# Fitting a nanobody to a helical face of a PIN domain protein

How does a binder grip a surface that is partly greasy and partly charged? The target here, a putative nucleic acid-binding protein with a PIN domain from Chromatiaceae, presents a mostly helical site where glycine, alanine, valine and leucine lie among arginines and aspartates. A binder has to cover the nonpolar parts without stranding a charge.

Nothing was measured in the lab: every structure and outcome here is a computed prediction.

Target: MPDCRVVNASPLITLAKVGQLGLLEEPGFALIIPDPVAREVLRWPAEDPARKALSAGWGGTPVPVAPDVDIMEWGLGPGESGVLTLARSRQCVAVIDDGAARAAAVALGVRLTGTLGLVLRAARLGRIASAAEILEQLIDVGLRLNNDVVRDALAQVTGESWPRR

Starting nanobody: QVQLQESGGGLVQSGGSLRLSCAASRNISSIDVMGWYRQAPGNQRELVASIANDDSAAYVDSVKGRFTISRDIAENTVYLQMNSLNPEDTAVYYCKGFIFYEELNKEYWGKGTQVTVSS

Predicted structure:
Amino acid sequence: MPDCRVVNASPLITLAKVGQLGLLEEPGFALIIPDPVAREVLRWPAEDPARKALSAGWGGTPVPVAPDVDIMEWGLGPGESGVLTLARSRQCVAVIDDGAARAAAVALGVRLTGTLGLVLRAARLGRIASAAEILEQLIDVGLRLNNDVVRDALAQVTGESWPRR
Amino acid sequence: QVQLQESGGGLVQSGGSLRLSCAASRNISSIDVMGWYRQAPGNQRELVASIANDDSAAYVDSVKGRFTISRDIAENTVYLQMNSLNPEDTAVYYCKGFIFYEELNKEYWGKGTQVTVSS
Repeated sequence: MPDCRVVNASPLITLAKVGQLGLLEEPGFALIIPDPVAREVLRWPAEDPARKALSAGWGGTPVPVAPDVDIMEWGLGPGESGVLTLARSRQCVAVIDDGAARAAAVALGVRLTGTLGLVLRAARLGRIASAAEILEQLIDVGLRLNNDVVRDALAQVTGESWPRR
Repeated sequence: QVQLQESGGGLVQSGGSLRLSCAASRNISSIDVMGWYRQAPGNQRELVASIANDDSAAYVDSVKGRFTISRDIAENTVYLQMNSLNPEDTAVYYCKGFIFYEELNKEYWGKGTQVTVSS
């Protein structure tokens, strides 16, 4: 059976701003957008690239979710709670960048990646030429990344320097 | 590859405290999530606490208010401060590191340290 990813709002918004929503369209992964995530994206300004993409049907029909009670106890936002609930119930990879939500995902036994992981995987698979270039663009539009994590990840996965020269 | 080494276990009276340490072979600022797990005899290994690389922490209900997970980047070590211990906390405690960029959900485990809480 094909694998799946449940995506939070932050990866959608930041990837869309740099024209990289295609990283979520990897063959072999069904993309799931929880309804509370879609609602969050649709509250952004009308010109926002992620809002425009979702309004045009990108990513398919958002999936309704009532967050599990134990997940609600972690004090996360409704989007993150929906992501973790669906990712656990459907055994999908959660795509989350927020630290509290990532710690919760590990605590719940939910498979996890983030925007950094998507970029690194795309570069490893040859779907993009430079992970470092895309990561610079993502940081410029507001993605928060730990520089030590990025430096180590680029060195291990692509051999690229961080920061770029 | 990440190597993890736990220490600080031992025998303690009920109501006492212990601090577990997990030394990493890699700069812990580059490890996405680290956590403590425990396994009592005859049981499955269960999460106790986790900490992300921005120091956001999560705890299971049975240890909330009694246990604190923290990091010391300079010492390259993750700690589990365990207060108000009771016999149900008796287990082998394992440190776990999680590095997502090497594979989706790449995991590294330590060898474990025994904690025994006597009545």

Numbering runs sequentially along each chain, without an antibody scheme. Mutations always refer to the nanobody.

## D32E and E102L

Asp32 in CDR1 formed a salt bridge with target Arg102, while Glu102 in CDR3 only grazed target Gln156. Relative to the starting design, this mutant was predicted to be highly beneficial for binding, and both mutations were kept.

Glu32 preserved the bridge and reached target Val149, and Leu102 settled against Gln156. The binder's Tyr101 also gained target Leu116 and Val149, though it lost a hydrogen bond to Asp152. Extra nonpolar contact may explain the gain.

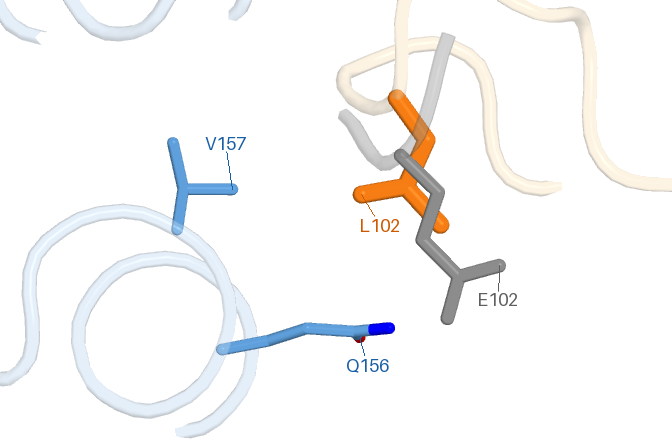
E102L near target Gln156 and Val157, with the old side chain in gray, the new one in orange and target residues in blue. The close-ups each come from a single predicted structure, whose polar contacts are dashed; the discussion ignores those that don't recur across predictions.

## S50G and F100Y

Ser50 in CDR2 hydrogen-bonded to the backbone of target Ala103 and touched Val106, while Phe100 in CDR3 rested on target Val106 and Leu112. The predicted effect was to weaken binding sharply.

No reliable complex emerged, leaving no contacts to interpret. Removing a side chain or adding a hydroxyl beside this nonpolar patch could each have been costly.

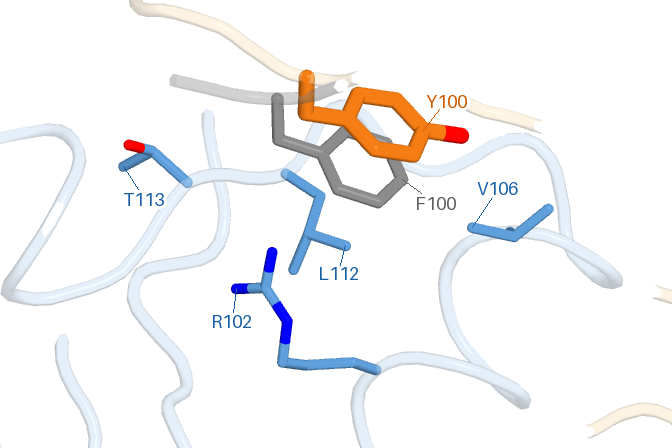
F100Y with target Arg102, Val106, Leu112 and Thr113.

## N53Y and L102N

Asn53 in CDR2 brushed target Asn146 and Val149, and Leu102 lay against target Gln156. These mutations produced much weaker predicted binding.

Again the binder could not be placed with confidence. Tyrosine may have been too bulky, or asparagine a poor substitute for leucine's nonpolar surface.

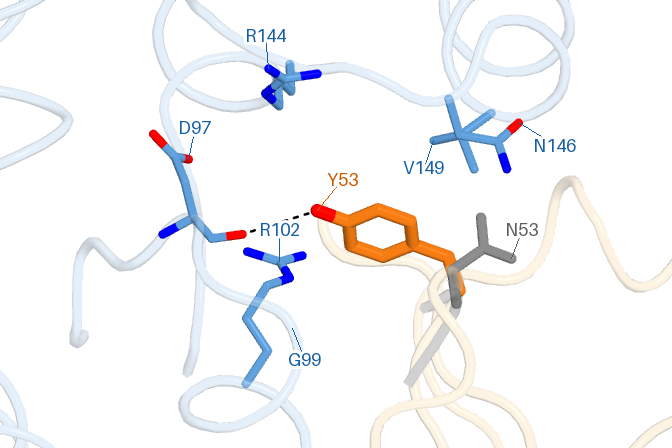
N53Y with nearby target residues, including Arg102, Asn146 and Val149.

## N53D and L104S

Asn53 had only that glancing contact, and Leu104 in CDR3 had no lasting one. This mutant was expected to bind better and became the best design so far.

Asp53 nestled against target Asn146 and Val149, and the backbones of both Asp53 and the binder's Ser29 hydrogen-bonded to Asn146. Ser104 stayed off the target. The new contacts suggest a role for Asp53, though it was not tested alone.

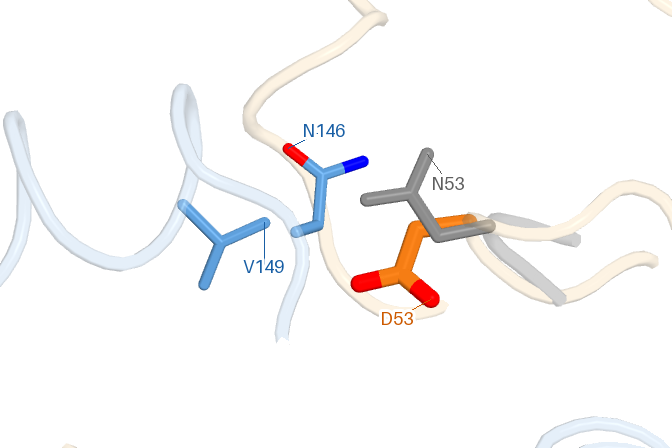
N53D with target Asn146 and Val149.

## A52S and F98N

Ala52 in CDR2 sat on target Gly99, and Phe98 in CDR3 on target Val106. Compared with the best design so far, the pair was predicted to be detrimental.

Ser52 added a hydrogen bond to the Gly99 backbone, but Asn98 lost hold of Val106. So did the binder's Ser50, and its Arg26 lost a salt bridge to target Asp152. Uncovering the valine plausibly outweighed the new bond.

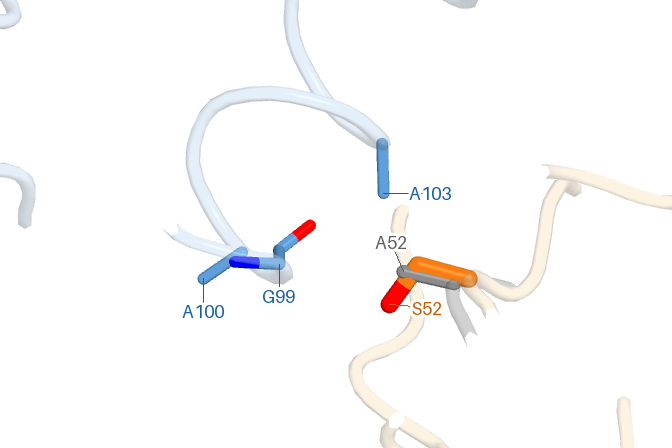
A52S with target Gly99, Ala100 and Ala103.

## S29G, D54P and Y101H

Ser29 in CDR1 hydrogen-bonded to target Asn146 and Asp148, and Asp54 in CDR2 skimmed target Gly99. Tyr101 spanned target Leu116, Leu120, Val149, Ala153 and Val157. In the prediction, these mutations greatly weakened binding.

Gly29 lost the hydrogen bonds, Pro54 made no stable contact, and His101 kept only Leu120 and Ala153. The smaller, more polar ring probably covered this hydrophobic patch poorly, though any of the changes could have contributed.

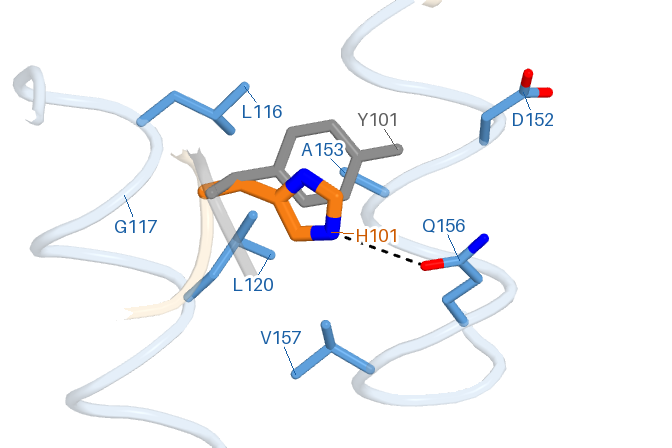
Y101H with surrounding target residues, including Leu116, Leu120, Ala153 and Val157.

## V33W and S50M

Val33 in CDR1 touched target Val106, as did Ser50, which also bonded to the Ala103 backbone. The result was far weaker computed binding.

Trp33 still met Val106, while Met50 touched only Ala103. The binder's Ala52 and Ser56 came away from target Gly99, suggesting that the added bulk pushed CDR2 off the surface.

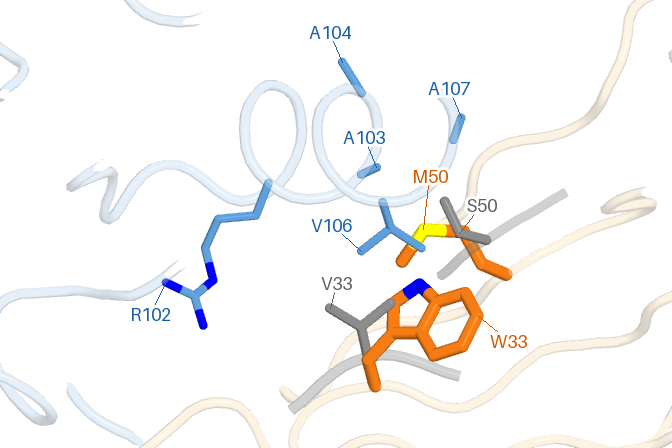
S50M and V33W with target Arg102, Ala103, Ala104, Val106 and Ala107.

## A52Y and F100L

Ala52 lay against target Gly99, and Phe100 against target Val106 and Leu112. This mutant was predicted to bind much worse.

It had no dependable docking position. Tyrosine may not fit so close to the target's backbone, and leucine may cover less than phenylalanine did.

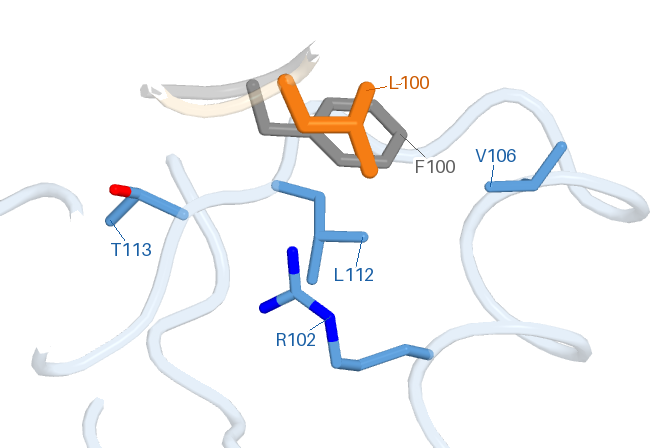
F100L with target Arg102, Val106, Leu112 and Thr113.

## S50L, A52S and K106P

Ser50 contacted target Ala103 and Val106, Ala52 touched target Gly99, and Lys106 in CDR3 had no regular partner. The combination was predicted to benefit binding, and all three mutations were carried forward.

Leu50 traded a hydrogen bond for nonpolar contact across Ala103, Val106 and Ala107, which seems to suit that stretch. Ser52 and the binder's Asp54 bonded to the Gly99 backbone, and its Glu103 settled against target Arg121. Pro106 stayed clear. Since A52S had also appeared in a losing mutant, its own contribution remained uncertain.

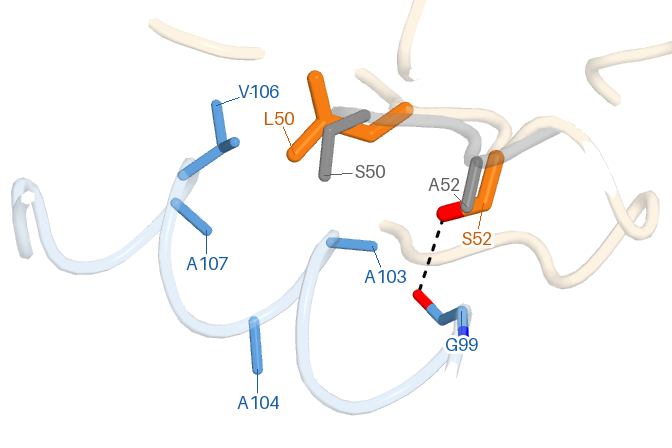
S50L and A52S with target Gly99, Ala103, Ala104, Val106 and Ala107.

## V33T, F100Y and Y101L

Val33 and Phe100 shared target Val106, with Phe100 also on Leu112. Tyr101 covered target Leu116, Leu120, Val149 and Ala153. The modelled effect was a steep drop in binding.

Tyr100 kept its predecessor's contacts, but Thr33 let go of Val106 and Leu101 retained only Ala153. The binder's Glu32 and Asp53 also lost Val149. Reduced hydrophobic coverage is the likely explanation.

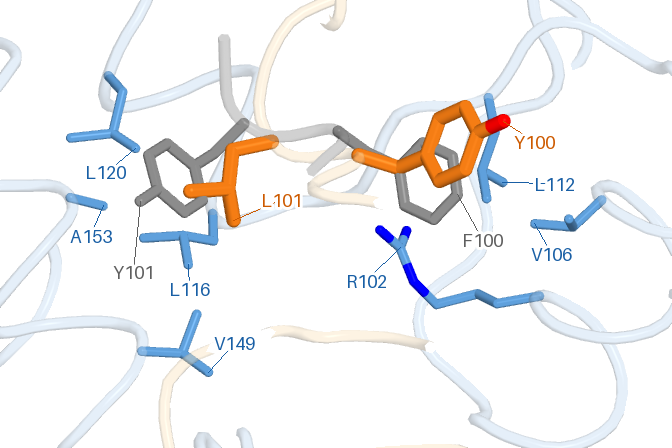
Y101L and F100Y with target residues including Val106, Leu112, Leu116, Leu120 and Ala153.

## S52R and Y101M

Ser52 bonded to the backbone of target Gly99, and Tyr101 lay across its hydrophobic patch. This pair yielded much weaker predicted binding.

The binder shifted position. Arg52 kept the bond and reached target Ala103, but Met101 touched only Ala153. A flexible chain apparently could not replace the broad ring, and arginine's bulk may have encouraged the shift.

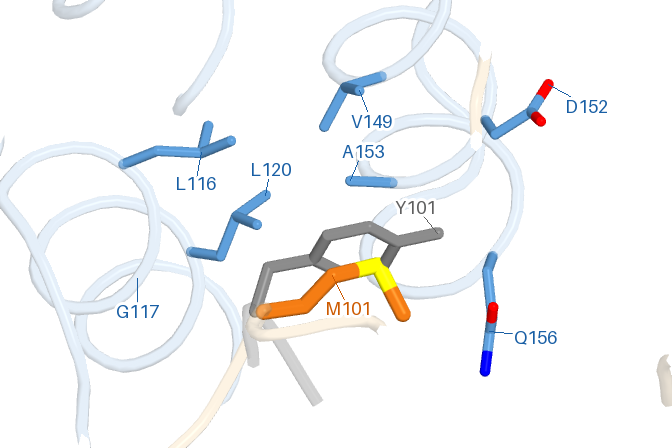
Y101M with surrounding target residues, including Leu116, Leu120, Val149 and Ala153.

## L50E and F98W

Leu50 covered target Ala103, Val106 and Ala107, and Phe98 met Val106. This mutant was expected to bind far less well.

Glu50 lost Ala107, and the binder's Asp54 lost its bond to target Gly99, although Trp98 gained target Leu112. Placing a carboxylate against nonpolar side chains was probably expensive.

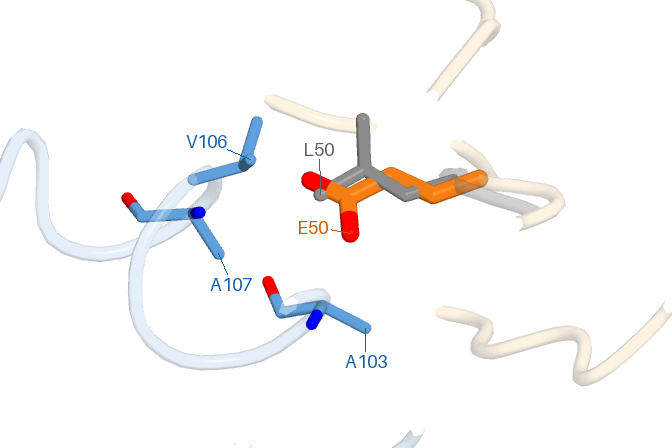
L50E with target Ala103, Val106 and Ala107.

## S29R and S56D

Ser29 hydrogen-bonded to target Asp148, and Ser56 in CDR2 rested on target Gly99 and Ala100. Against the best design so far, these mutations were computed to be detrimental.

Arg29 touched Asp148 without forming a salt bridge and bonded through its backbone to target Asn146. Asp56 bonded to the Ala100 backbone, but the binder's Ser52 and Asp54 lost their bonds to Gly99, which may have cost more.

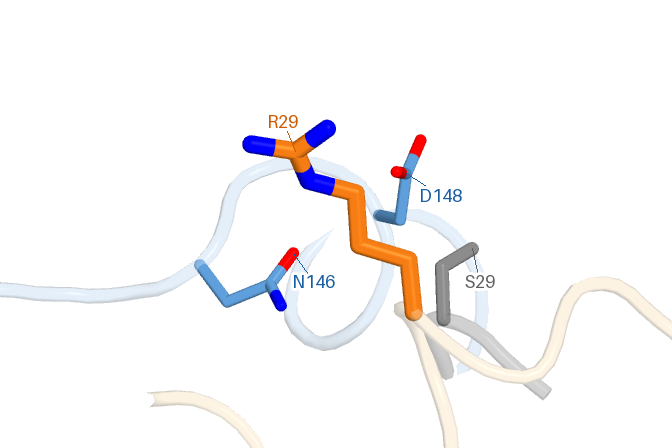
S29R with target Asn146 and Asp148.

## S29K and A58H

Ser29 was paired with target Asp148, and Ala58 in CDR2 touched target Trp74. Their replacement was predicted to weaken binding severely.

Lys29 did form a salt bridge with Asp148, and His58 stayed on Trp74. However, the binder's Ser52 and Asp53 lost their close fit against target Gly99 and Val149, respectively. The larger side chains may have unseated CDR2.

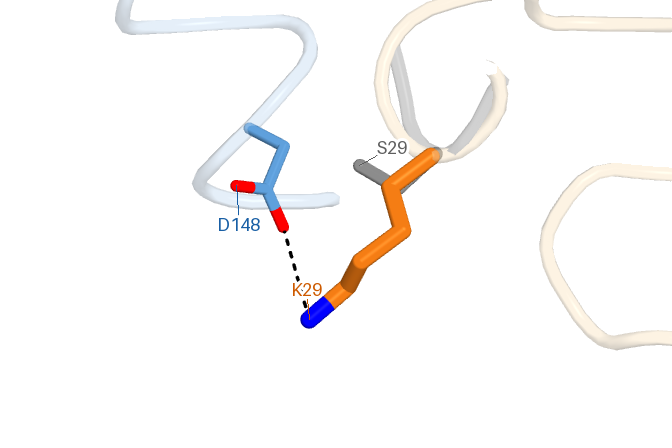
S29K with target Asp148.

## Y101N and E103D

Tyr101 covered target Leu116, Leu120, Val149 and Ala153, while Glu103 in CDR3 formed salt bridges with target Arg121 and Arg124. The outcome was weaker predicted binding.

Asp103 kept the bridges, but Asn101 touched only target Leu116 and Gly117. Losing the ring probably hurt, though the contacts do not explain why this drop was milder than in other mutants lacking Tyr101.

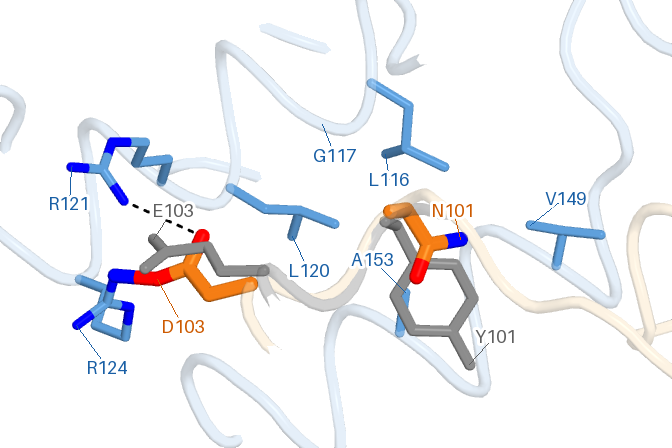
Y101N and E103D with target residues including Leu116, Gly117, Arg121 and Arg124.

## What this target wants from a binder

The best design overall carried D32E, S50L, A52S, N53D, E102L, L104S and K106P. It had a confidently modelled interface and was predicted to bind far better than the starting nanobody.

Final nanobody: QVQLQESGGGLVQSGGSLRLSCAASRNISSIEVMGWYRQAPGNQRELVALISDDDSAAYVDSVKGRFTISRDIAENTVYLQMNSLNPEDTAVYYCKGFIFYLESNPEYWGKGTQVTVSS

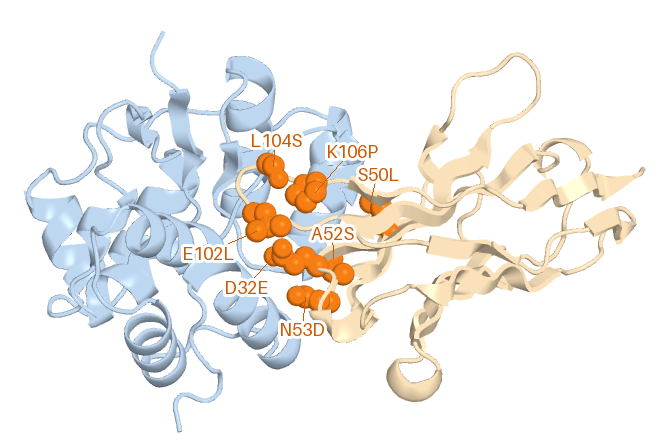
The final complex, with the target in pale blue, the binder in pale orange and side chains that differ from the start as orange spheres.

Because mutations always came in groups, preferences at individual positions are inferences. The predictions favor hydrophobic cover on two patches. The binder's Val33, Leu50, Phe98 and Phe100 surround target Val106, and its Tyr101 spans target Leu116, Leu120, Val149 and Ala153. Every mutant that replaced Phe98, Phe100 or Tyr101 fared worse. Alongside, the binder's Leu102 rests on target Gln156.

Around those patches, the predictions favor complementary charges: binder Glu32 with target Arg102, Glu103 with Arg121 and Arg124, and Arg26 with Asp152. Close approaches suit compact hydrogen-bonding residues, namely binder Ser29 at target Asp148, Ser52 at Gly99 and Asp53 at Asn146.

They argue against bulky side chains at binder positions 29, 33, 52 and 53, a charge at position 50, and giving up nonpolar coverage or the close fit of CDR2 for an extra polar bond.